Substitutions in a minibinder against a MalT-like TPR protein

A methionine, greasy and flexible, marks the largely helical site studied here on the MalT-like TPR region domain-containing protein from Desulfovibrionaceae. Its partner was a helical minibinder of 77 residues. All structures and binding effects below, however believable, were computed and not measured.

Target sequence, possibly one domain of the protein: MCAASQIGALNRQGMRACAMGDLANASFLLHQALRQAQGMGLEGFIPKLRNNLGLILALSGRTEDARLAFETALAEAEARWGGETRLHASIRDNIIAVSAAPGPQ

Starting binder: DDDDLDEVFDELVGFVRSTVDDKERSRFILPLIIEAQIIRQLIEDDDDDEDSEEFIESLVETFKKKHEKVKEEIKRR

Co-folded model of the target and the binder:
């Protein structure tokens, strides 16, 4: 039984739940995936998981929390893989999207 | 497919930048940007399961309809 495979499955299940509008279940599954990645020292998963939590937060209307999650994920991705990865570009785009929204969201 | 989503994403980001002072347009556009990112991730996770393909295709179809609806709202101004 592979811990990395379990983390991937939790992430995939969480993002499918998010796409279906089940934001509570999506958040629960993504937090479980993040906790497992952190607890097992599988830090390569962390920037993607944190970015995905940011996406869930943004859809939940928690825009400030989402921006913080994206900024943290961006720093983590940059530190691990540099600024020229698809993940880094995607996180930057998410920050732009939530930072352009007017007022508290 | 992926190229279609990238093009739509770029268009939506452009709309956000041009409508920053309009709360209602930002409210409609932001969820679409996030949804496009979610669909991208589901496609990239590369699950060859037949049910996954049908699910993702359904999401893309629904997304394109929402995108067209938002484009009509933007044109009304």
């Amino acid at each position: 039984m592979c811990a990395a495979s379990q983390i991937g499955a939790l992430n995939r299940q969480g993002m499918r739940a998010c796409a279906m509008g089940d934001l509570a279940n999506a958040s629960f599954l993504l937090h479980q995936a993040l906790r497992q990645a952190q607890g097992m020292g599988l830090e390569g998963f962390i920037p993607k998981l944190r970015n995905n939590l940011g996406l869930i937060l943004a859809l939940s209307g928690r825009t400030e929390d989402a921006r913080l999650a994206f900024e943290t994920a961006l720093a983590e991705a940059e530190a691990r893989w540099g600024g020229e990865t698809r993940l880094h570009a995607s996180i930057r785009d998410n920050i732009i999207a939530v930072s352009a929204a007017p007022g508290p969201q | 497919d992926d190229d279609d989503l990238d093009e739509v994403f770029d268009e939506l980001v452009g709309f956000v930048r041009s409508t920053v002072d309009d709360k209602e347009r930002s409210r409609f556009i932001l969820p679409l940007i996030i949804e496009a990112q979610i669909i991208r991730q589901l496609i990239e996770d590369d699950d060859d399961d037949e049910d996954s393909e049908e699910f993702i295709e359904s999401l893309v179809e629904t997304f394109k309809k929402k995108h067209e609806k938002v484009k009509e709202e933007i044109k009304r101004r």

The binder's second helix lay across target Met15, Ala19, Leu55, Leu59 and Ala97, with its first and third helices contributing at the edges. Each design was made from the best so far, called the parent, and compared with it. All substitutions were in the binder.

Design 1. Lysine 23 was changed to arginine in the second helix, where the lysine had no lasting contact with the target. Predicted binding was unchanged, and the parent stayed. The arginine found no partner either, so exchanging these positive side chains probably mattered little.

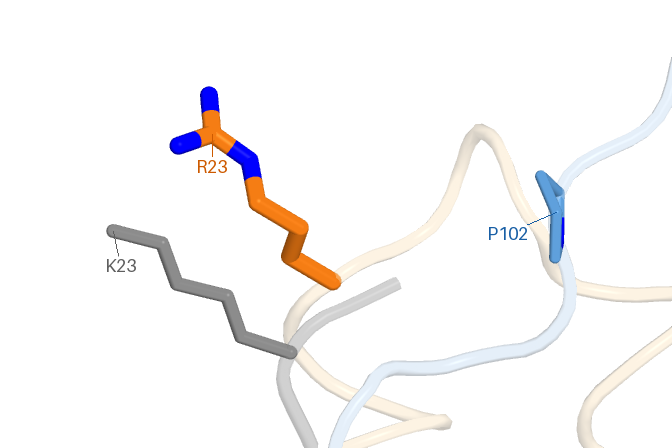
Lysine 23 to arginine near target Pro102, with the old side chain gray, the new one orange and target residues blue. Each close-up shows one of several predicted models, with close polar atoms joined by dashes; the discussion ignores those that don't recur across predictions.

Design 2. Aspartate 6, a first-helix residue that made no regular target contact, was changed to arginine. The design was predicted to bind more tightly and became the parent. Arg6 also stayed clear of the target, and binder Gln37 lost a hydrogen bond to target Ser90, so the contacts did not explain the gain. Reversing a charge in this very acidic stretch may have improved the longer-range electrostatics.

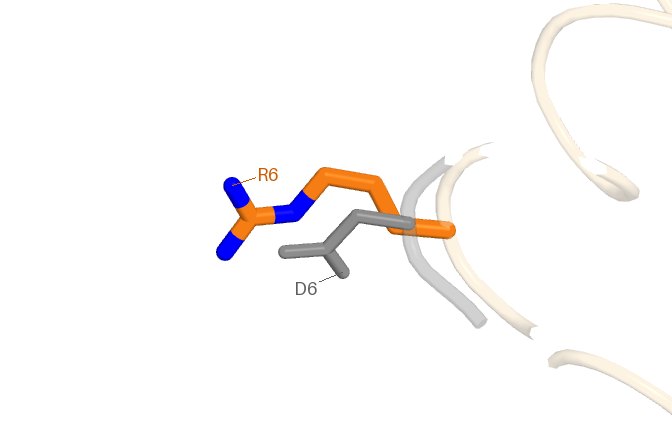
Aspartate 6 to arginine, with no target residue near enough to be drawn.

Design 3. Glutamine 37, which hydrogen-bonded to target Asn94 from the second helix, was changed to asparagine. Predicted binding was reduced, and the substitution was dropped. Asn37 kept the bond and also rested against Asn94, so no missing contact accounted for the loss. The shorter amide may have reached its partner less comfortably, and asparagine generally suits helices less well.

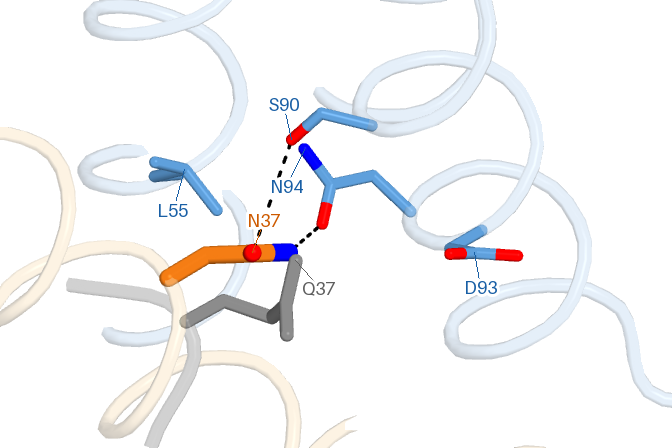
Glutamine 37 to asparagine among target Leu55, Ser90, Asp93 and Asn94.

Design 4. Lysine 23 to arginine was combined with arginine 27 to leucine. In this parent Lys23 lay against target Pro102, while Arg27 had no settled contact. The design was level by the score and was not kept. Both new side chains touched Pro102, but extra nonpolar contact with this target loop apparently offered little.

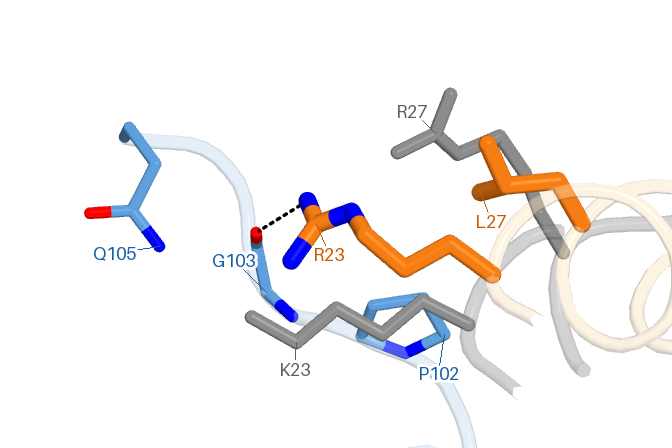
Lysine 23 to arginine and arginine 27 to leucine beside target Pro102, Gly103 and Gln105.

Design 5. Arginine 27 to asparagine was paired with isoleucine 34 to glutamate. Arg27 stood free of the target, whereas Ile34 nestled against target Leu55, Ala58 and Leu59. The pair was predicted to bind more weakly and was discarded. Asn27 grazed Pro102, and Glu34 kept Ala58 and Leu59 but lost Leu55. The cost of placing a carboxylate on a hydrophobic patch seemed the likeliest cause, though neither substitution was tested alone.

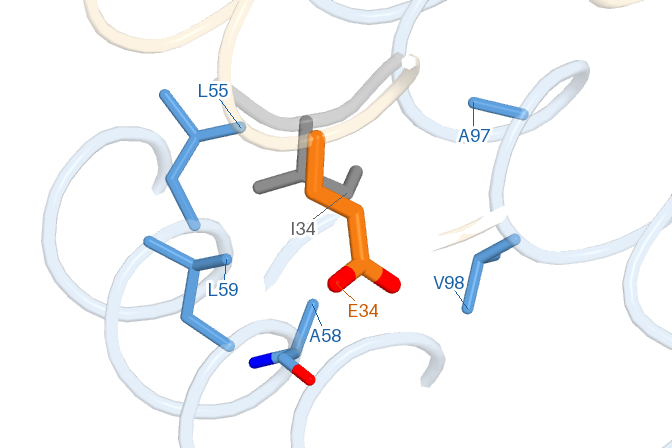
Isoleucine 34 to glutamate facing target Leu55, Ala58, Leu59, Ala97 and Val98.

Design 6. Lysine 23 to arginine was tried alone on the current parent, whose lysine leaned on target Pro102. Predicted binding was about the same, and the parent remained. Arginine made the same contact, presumably because either long side chain could lie along the proline ring.

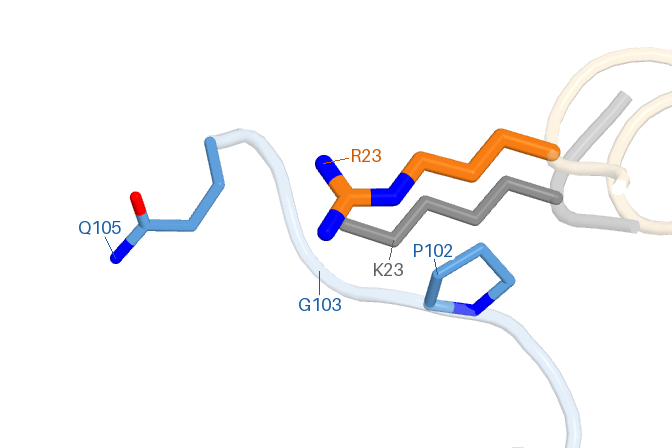
Lysine 23 to arginine next to target Pro102, Gly103 and Gln105.

Design 7. Arginine 40, which brushed target Asp93 from the second helix, was changed to lysine. The design was equivalent by the score and was set aside. Lys40 approached Asp93 just as lightly, and keeping a long, positive side chain near that acid was probably sufficient.

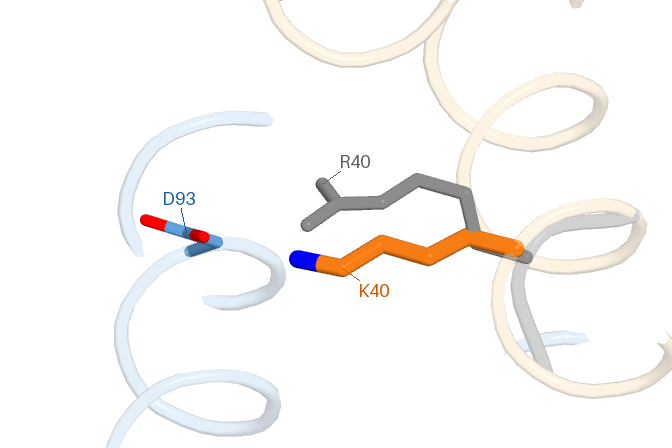
Arginine 40 to lysine opposite target Asp93.

Design 8. Isoleucine 33 to threonine came with aspartate 46 to glutamate. Ile33 only skimmed target Ala97, and Asp46, in the loop after the second helix, formed a salt bridge with target Arg16. Predicted binding was reduced, so neither was carried forward. Thr33 settled against Ala97, and Glu46 kept the bridge while reaching target Arg12. Elsewhere, binder Phe9 left target Asp93 and binder Gln37 lost its bond to target Asn94. Those losses may have outweighed the gains, but could not be assigned to either substitution.

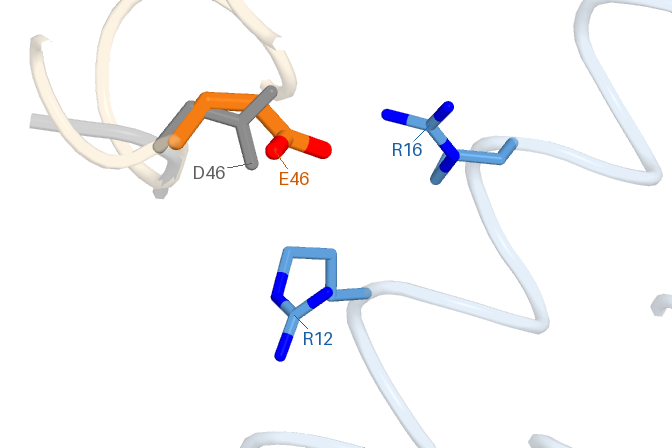
Aspartate 46 to glutamate near target Arg12 and Arg16.

Design 9. Arginine 27, without a stable target contact, was changed to alanine. Predicted binding was essentially unchanged, and the parent stood. Alanine touched nothing on the target either, suggesting that the long side chain contributed little here.

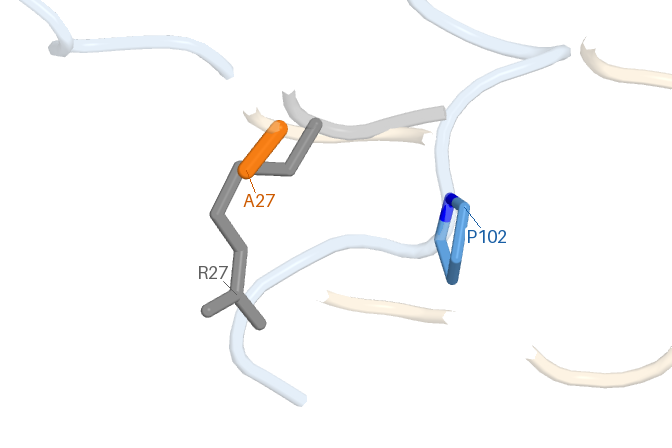
Arginine 27 to alanine near target Pro102.

Design 10. Arginine 40, in light contact with target Asp93, was changed to histidine. This design was inferior by the score and was dropped. His40 no longer reached the target. Since lysine had been tolerated, the shorter and mostly neutral histidine probably lacked the length or charge needed opposite Asp93.

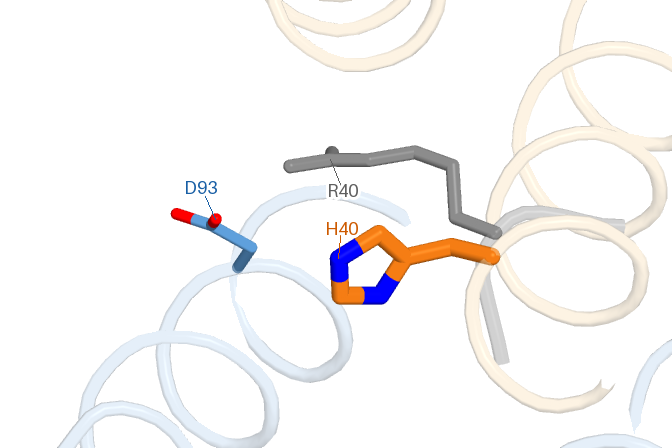
Arginine 40 to histidine opposite target Asp93.

Design 11. Lysine 23, resting on target Pro102, was changed to valine. The design was predicted to bind about as tightly as the parent, which was retained. Val23 also met Pro102, so this contact appeared to need neither charge nor length.

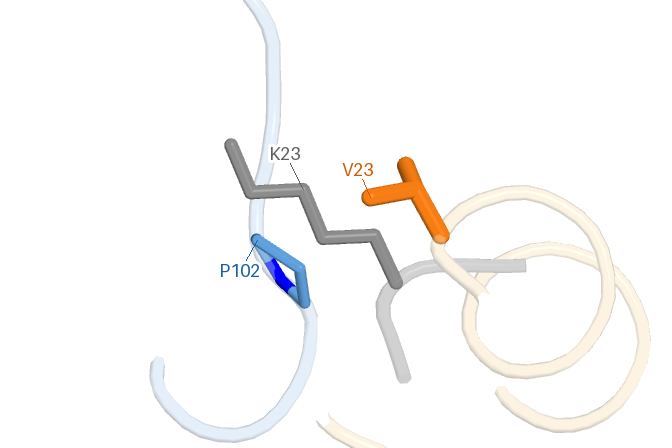
Lysine 23 to valine beside target Pro102.

Design 12. Three substitutions were made together: lysine 23 to arginine, proline 31 to lysine and aspartate 46 to glutamate. Lys23 lay on target Pro102, Pro31 grazed target Leu59, and Asp46 bridged to target Arg16. The design was predicted to bind far more tightly and became the parent, with all three carried forward. Lys31 pressed against Leu59, while Arg23 only skimmed Pro102 and Glu46 had no persistent contact. Binder Val13, Val16 and Leu30 gained contacts with target Ile96, Ala101 and Val98, respectively. Removing a proline from within the second helix may have let the binder seat better, as proline interrupts backbone hydrogen bonding. That substitution was never isolated, however, so the gain belonged to the combination.

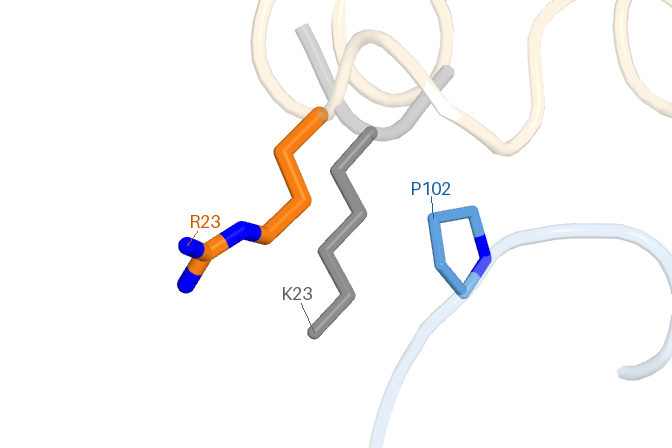
Lysine 23 to arginine near target Pro102, with the old binder laid onto the new pose.

Design 13. Phenylalanine 55, which covered target Arg16 and Met20 from the third helix, was changed to glutamine. Predicted binding was reduced, and the phenylalanine stayed. Gln55 made only glancing contact with those residues. A flat aromatic ring probably suited the methionine and the arginine's long side chain better than a polar amide did.

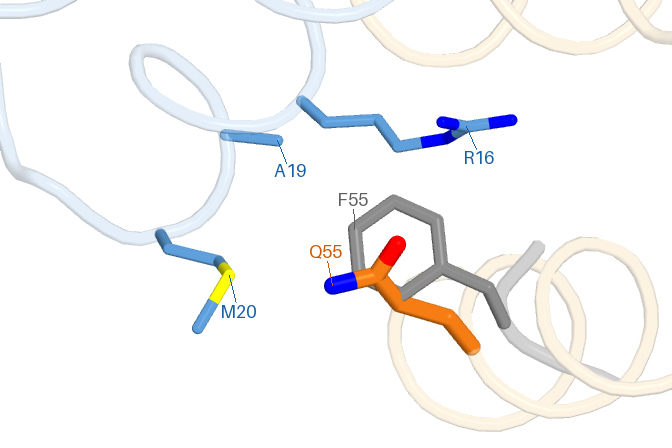
Phenylalanine 55 to glutamine near target Arg16, Ala19 and Met20.

Design 14. Phenylalanine 9, lying against target Asp93 from the first helix, was changed to leucine. The design was predicted to bind more weakly and was not kept. Leu9 scarcely reached Asp93, binder Asp10 came close to that like charge, and binder Val16 lost target Ala101. The smaller side chain seemed to let the helix shift unfavorably.

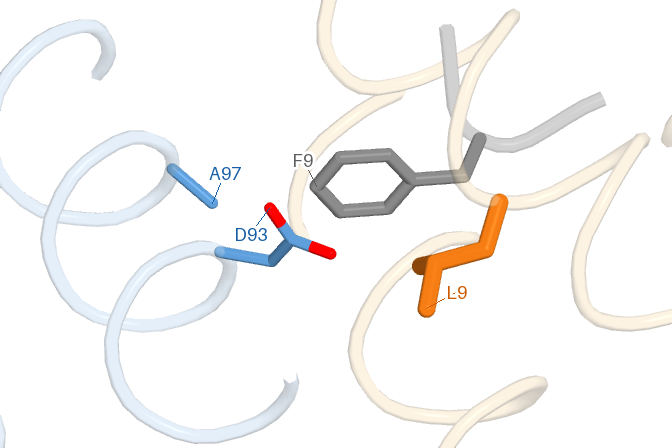
Phenylalanine 9 to leucine beside target Asp93 and Ala97.

Design 15. The same phenylalanine 9, against target Asp93, was changed to alanine. The result was inferior by the score, leaving the parent in place. Ala9 had no regular target contact, and binder Leu30 and Ile34 lost some of their hydrophobic contacts. Together with the leucine result, this suggested that the ring's bulk helped position the binder.

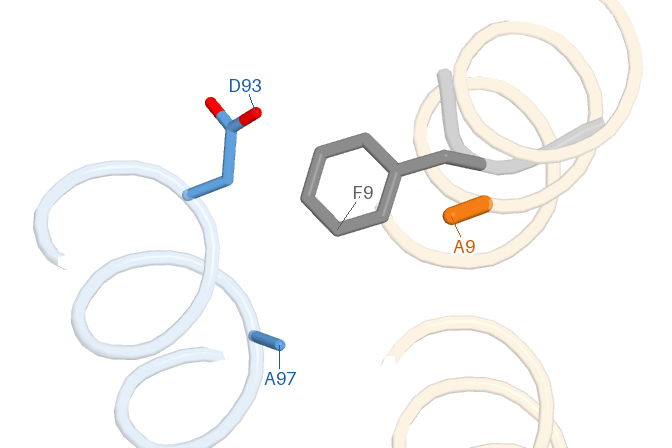
Phenylalanine 9 to alanine beside target Asp93 and Ala97.

Design 16. Arginine 6 to threonine was combined with arginine 40 to tyrosine. In this parent both arginines formed salt bridges with target Asp93. Predicted binding was greatly reduced, and the pair was rejected. Thr6 lost touch with the target, while Tyr40 lay against target Arg86 and hydrogen-bonded to it. Binder Asp10 moved near Asp93, and binder Val13 and Val16 left target Ile96 and Ala101. Replacing attraction to Asp93 with repulsion probably caused much of the loss, though each substitution's share was unknown.

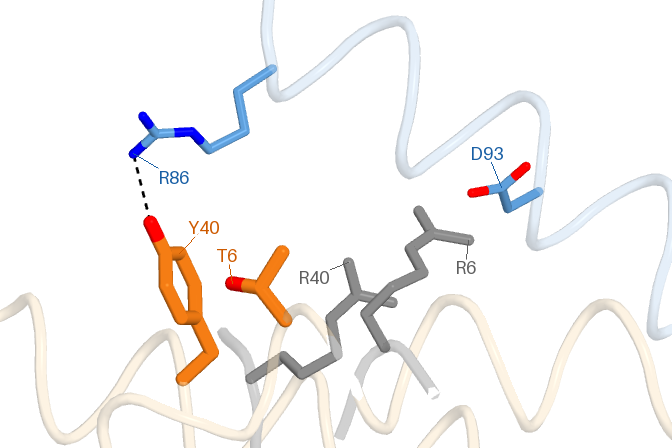
Arginine 40 to tyrosine and arginine 6 to threonine, with target Arg86 and Asp93.

Design 17. Lysine 31 to glutamate was paired with isoleucine 33 to leucine. Lys31 rested on target Leu59, and Ile33 brushed target Ala97. The design was predicted to bind more weakly and was discarded. Glu31 kept its contact and Leu33 fitted more closely against Ala97, but binder Gln41 lost its hydrogen bond to target Asn52. The contacts gave no clear explanation, although more negative charge on an already acidic binder may have hurt.

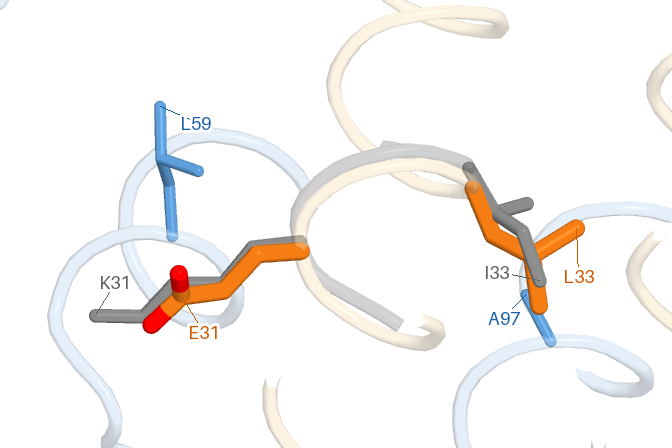
Lysine 31 to glutamate and isoleucine 33 to leucine near target Leu59 and Ala97.

Design 18. Serine 26, which touched target Pro102 from early in the second helix, was changed to glutamine. Predicted binding was improved, and this design became the parent. Gln26 lay against target Ala101 and hydrogen-bonded to the backbone of Pro102, while binder Arg17 gained contact with target Ala100. The longer side chain probably helped by bringing an amide within reach of the loop's backbone. The gain came despite binder Gln41 losing its bond to target Asn52.

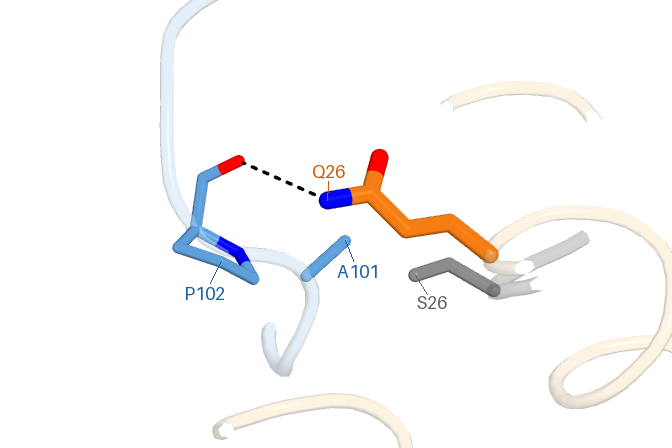
Serine 26 to glutamine beside target Ala101 and Pro102.

Design 19. Isoleucine 38 to valine was combined with aspartate 51 to glutamate. Ile38 sat among target Met15, Cys18, Ala19 and Leu55, while Asp51, in the third helix, had no lasting target contact. The design was superior by the score, and both substitutions were kept. Val38 preserved the same contacts, and Glu51 formed a salt bridge with target Arg16. Glutamate's extra reach was a plausible reason, but a better fit of the smaller valine could not be excluded.

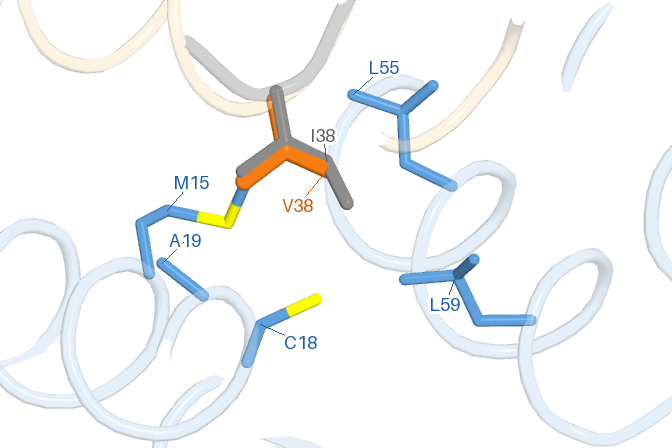
Isoleucine 38 to valine among target Met15, Cys18, Ala19, Leu55 and Leu59.

Design 19 was the best overall. It was predicted to bind far more tightly than the starting binder, with a confidently modelled interface. It carried Arg6, Arg23, Gln26, Lys31, Val38, Glu46 and Glu51.

Final binder: DDDDLREVFDELVGFVRSTVDDRERQRFILKLIIEAQVIRQLIEDEDDDEESEEFIESLVETFKKKHEKVKEEIKRR

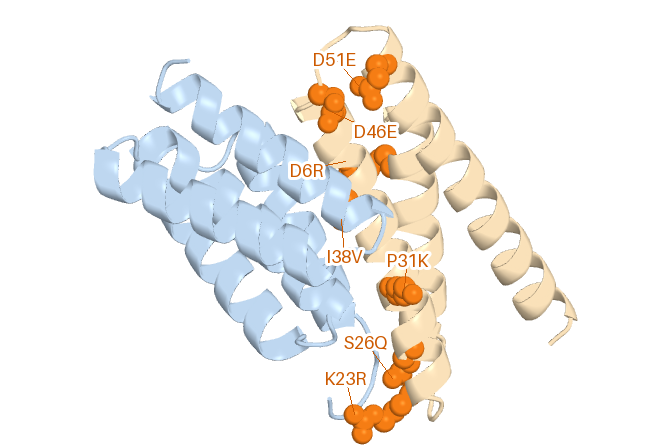
The final complex, with the target pale blue, the binder pale orange and side chains that differ from the start as orange spheres.

The predictions favored a hydrophobic face on the binder's second helix: Leu30 against target Ala97 and Val98, Ile34 against Leu55, Ala58 and Leu59, and Val38 and Leu42 around Met15. Binder Val13 and Val16 extended that surface to target Ile96, Ala100 and Ala101. Phenylalanine was preferred at binder positions 9 and 55, against target Asp93 and the Arg16 and Met20 pair, respectively.

Around this core, the predictions favored polar side chains with enough reach. Glutamine suited binder position 26, by the target Pro102 backbone, and position 37, by target Asn94. Target Asp93 called for a long positive residue at binder position 40, and arginine outdid aspartate at position 6. In the final model, binder Glu46 and Glu51 paired with target Arg16, and binder Asp45 with target Lys48. Binder positions 23 and 27 appeared tolerant. The substitutions to avoid were those that removed either aromatic ring, shortened Gln37 or stripped positive charge from around target Asp93. On the weaker evidence of combined substitutions, the predictions also disfavored an acid at position 34 and a proline at position 31.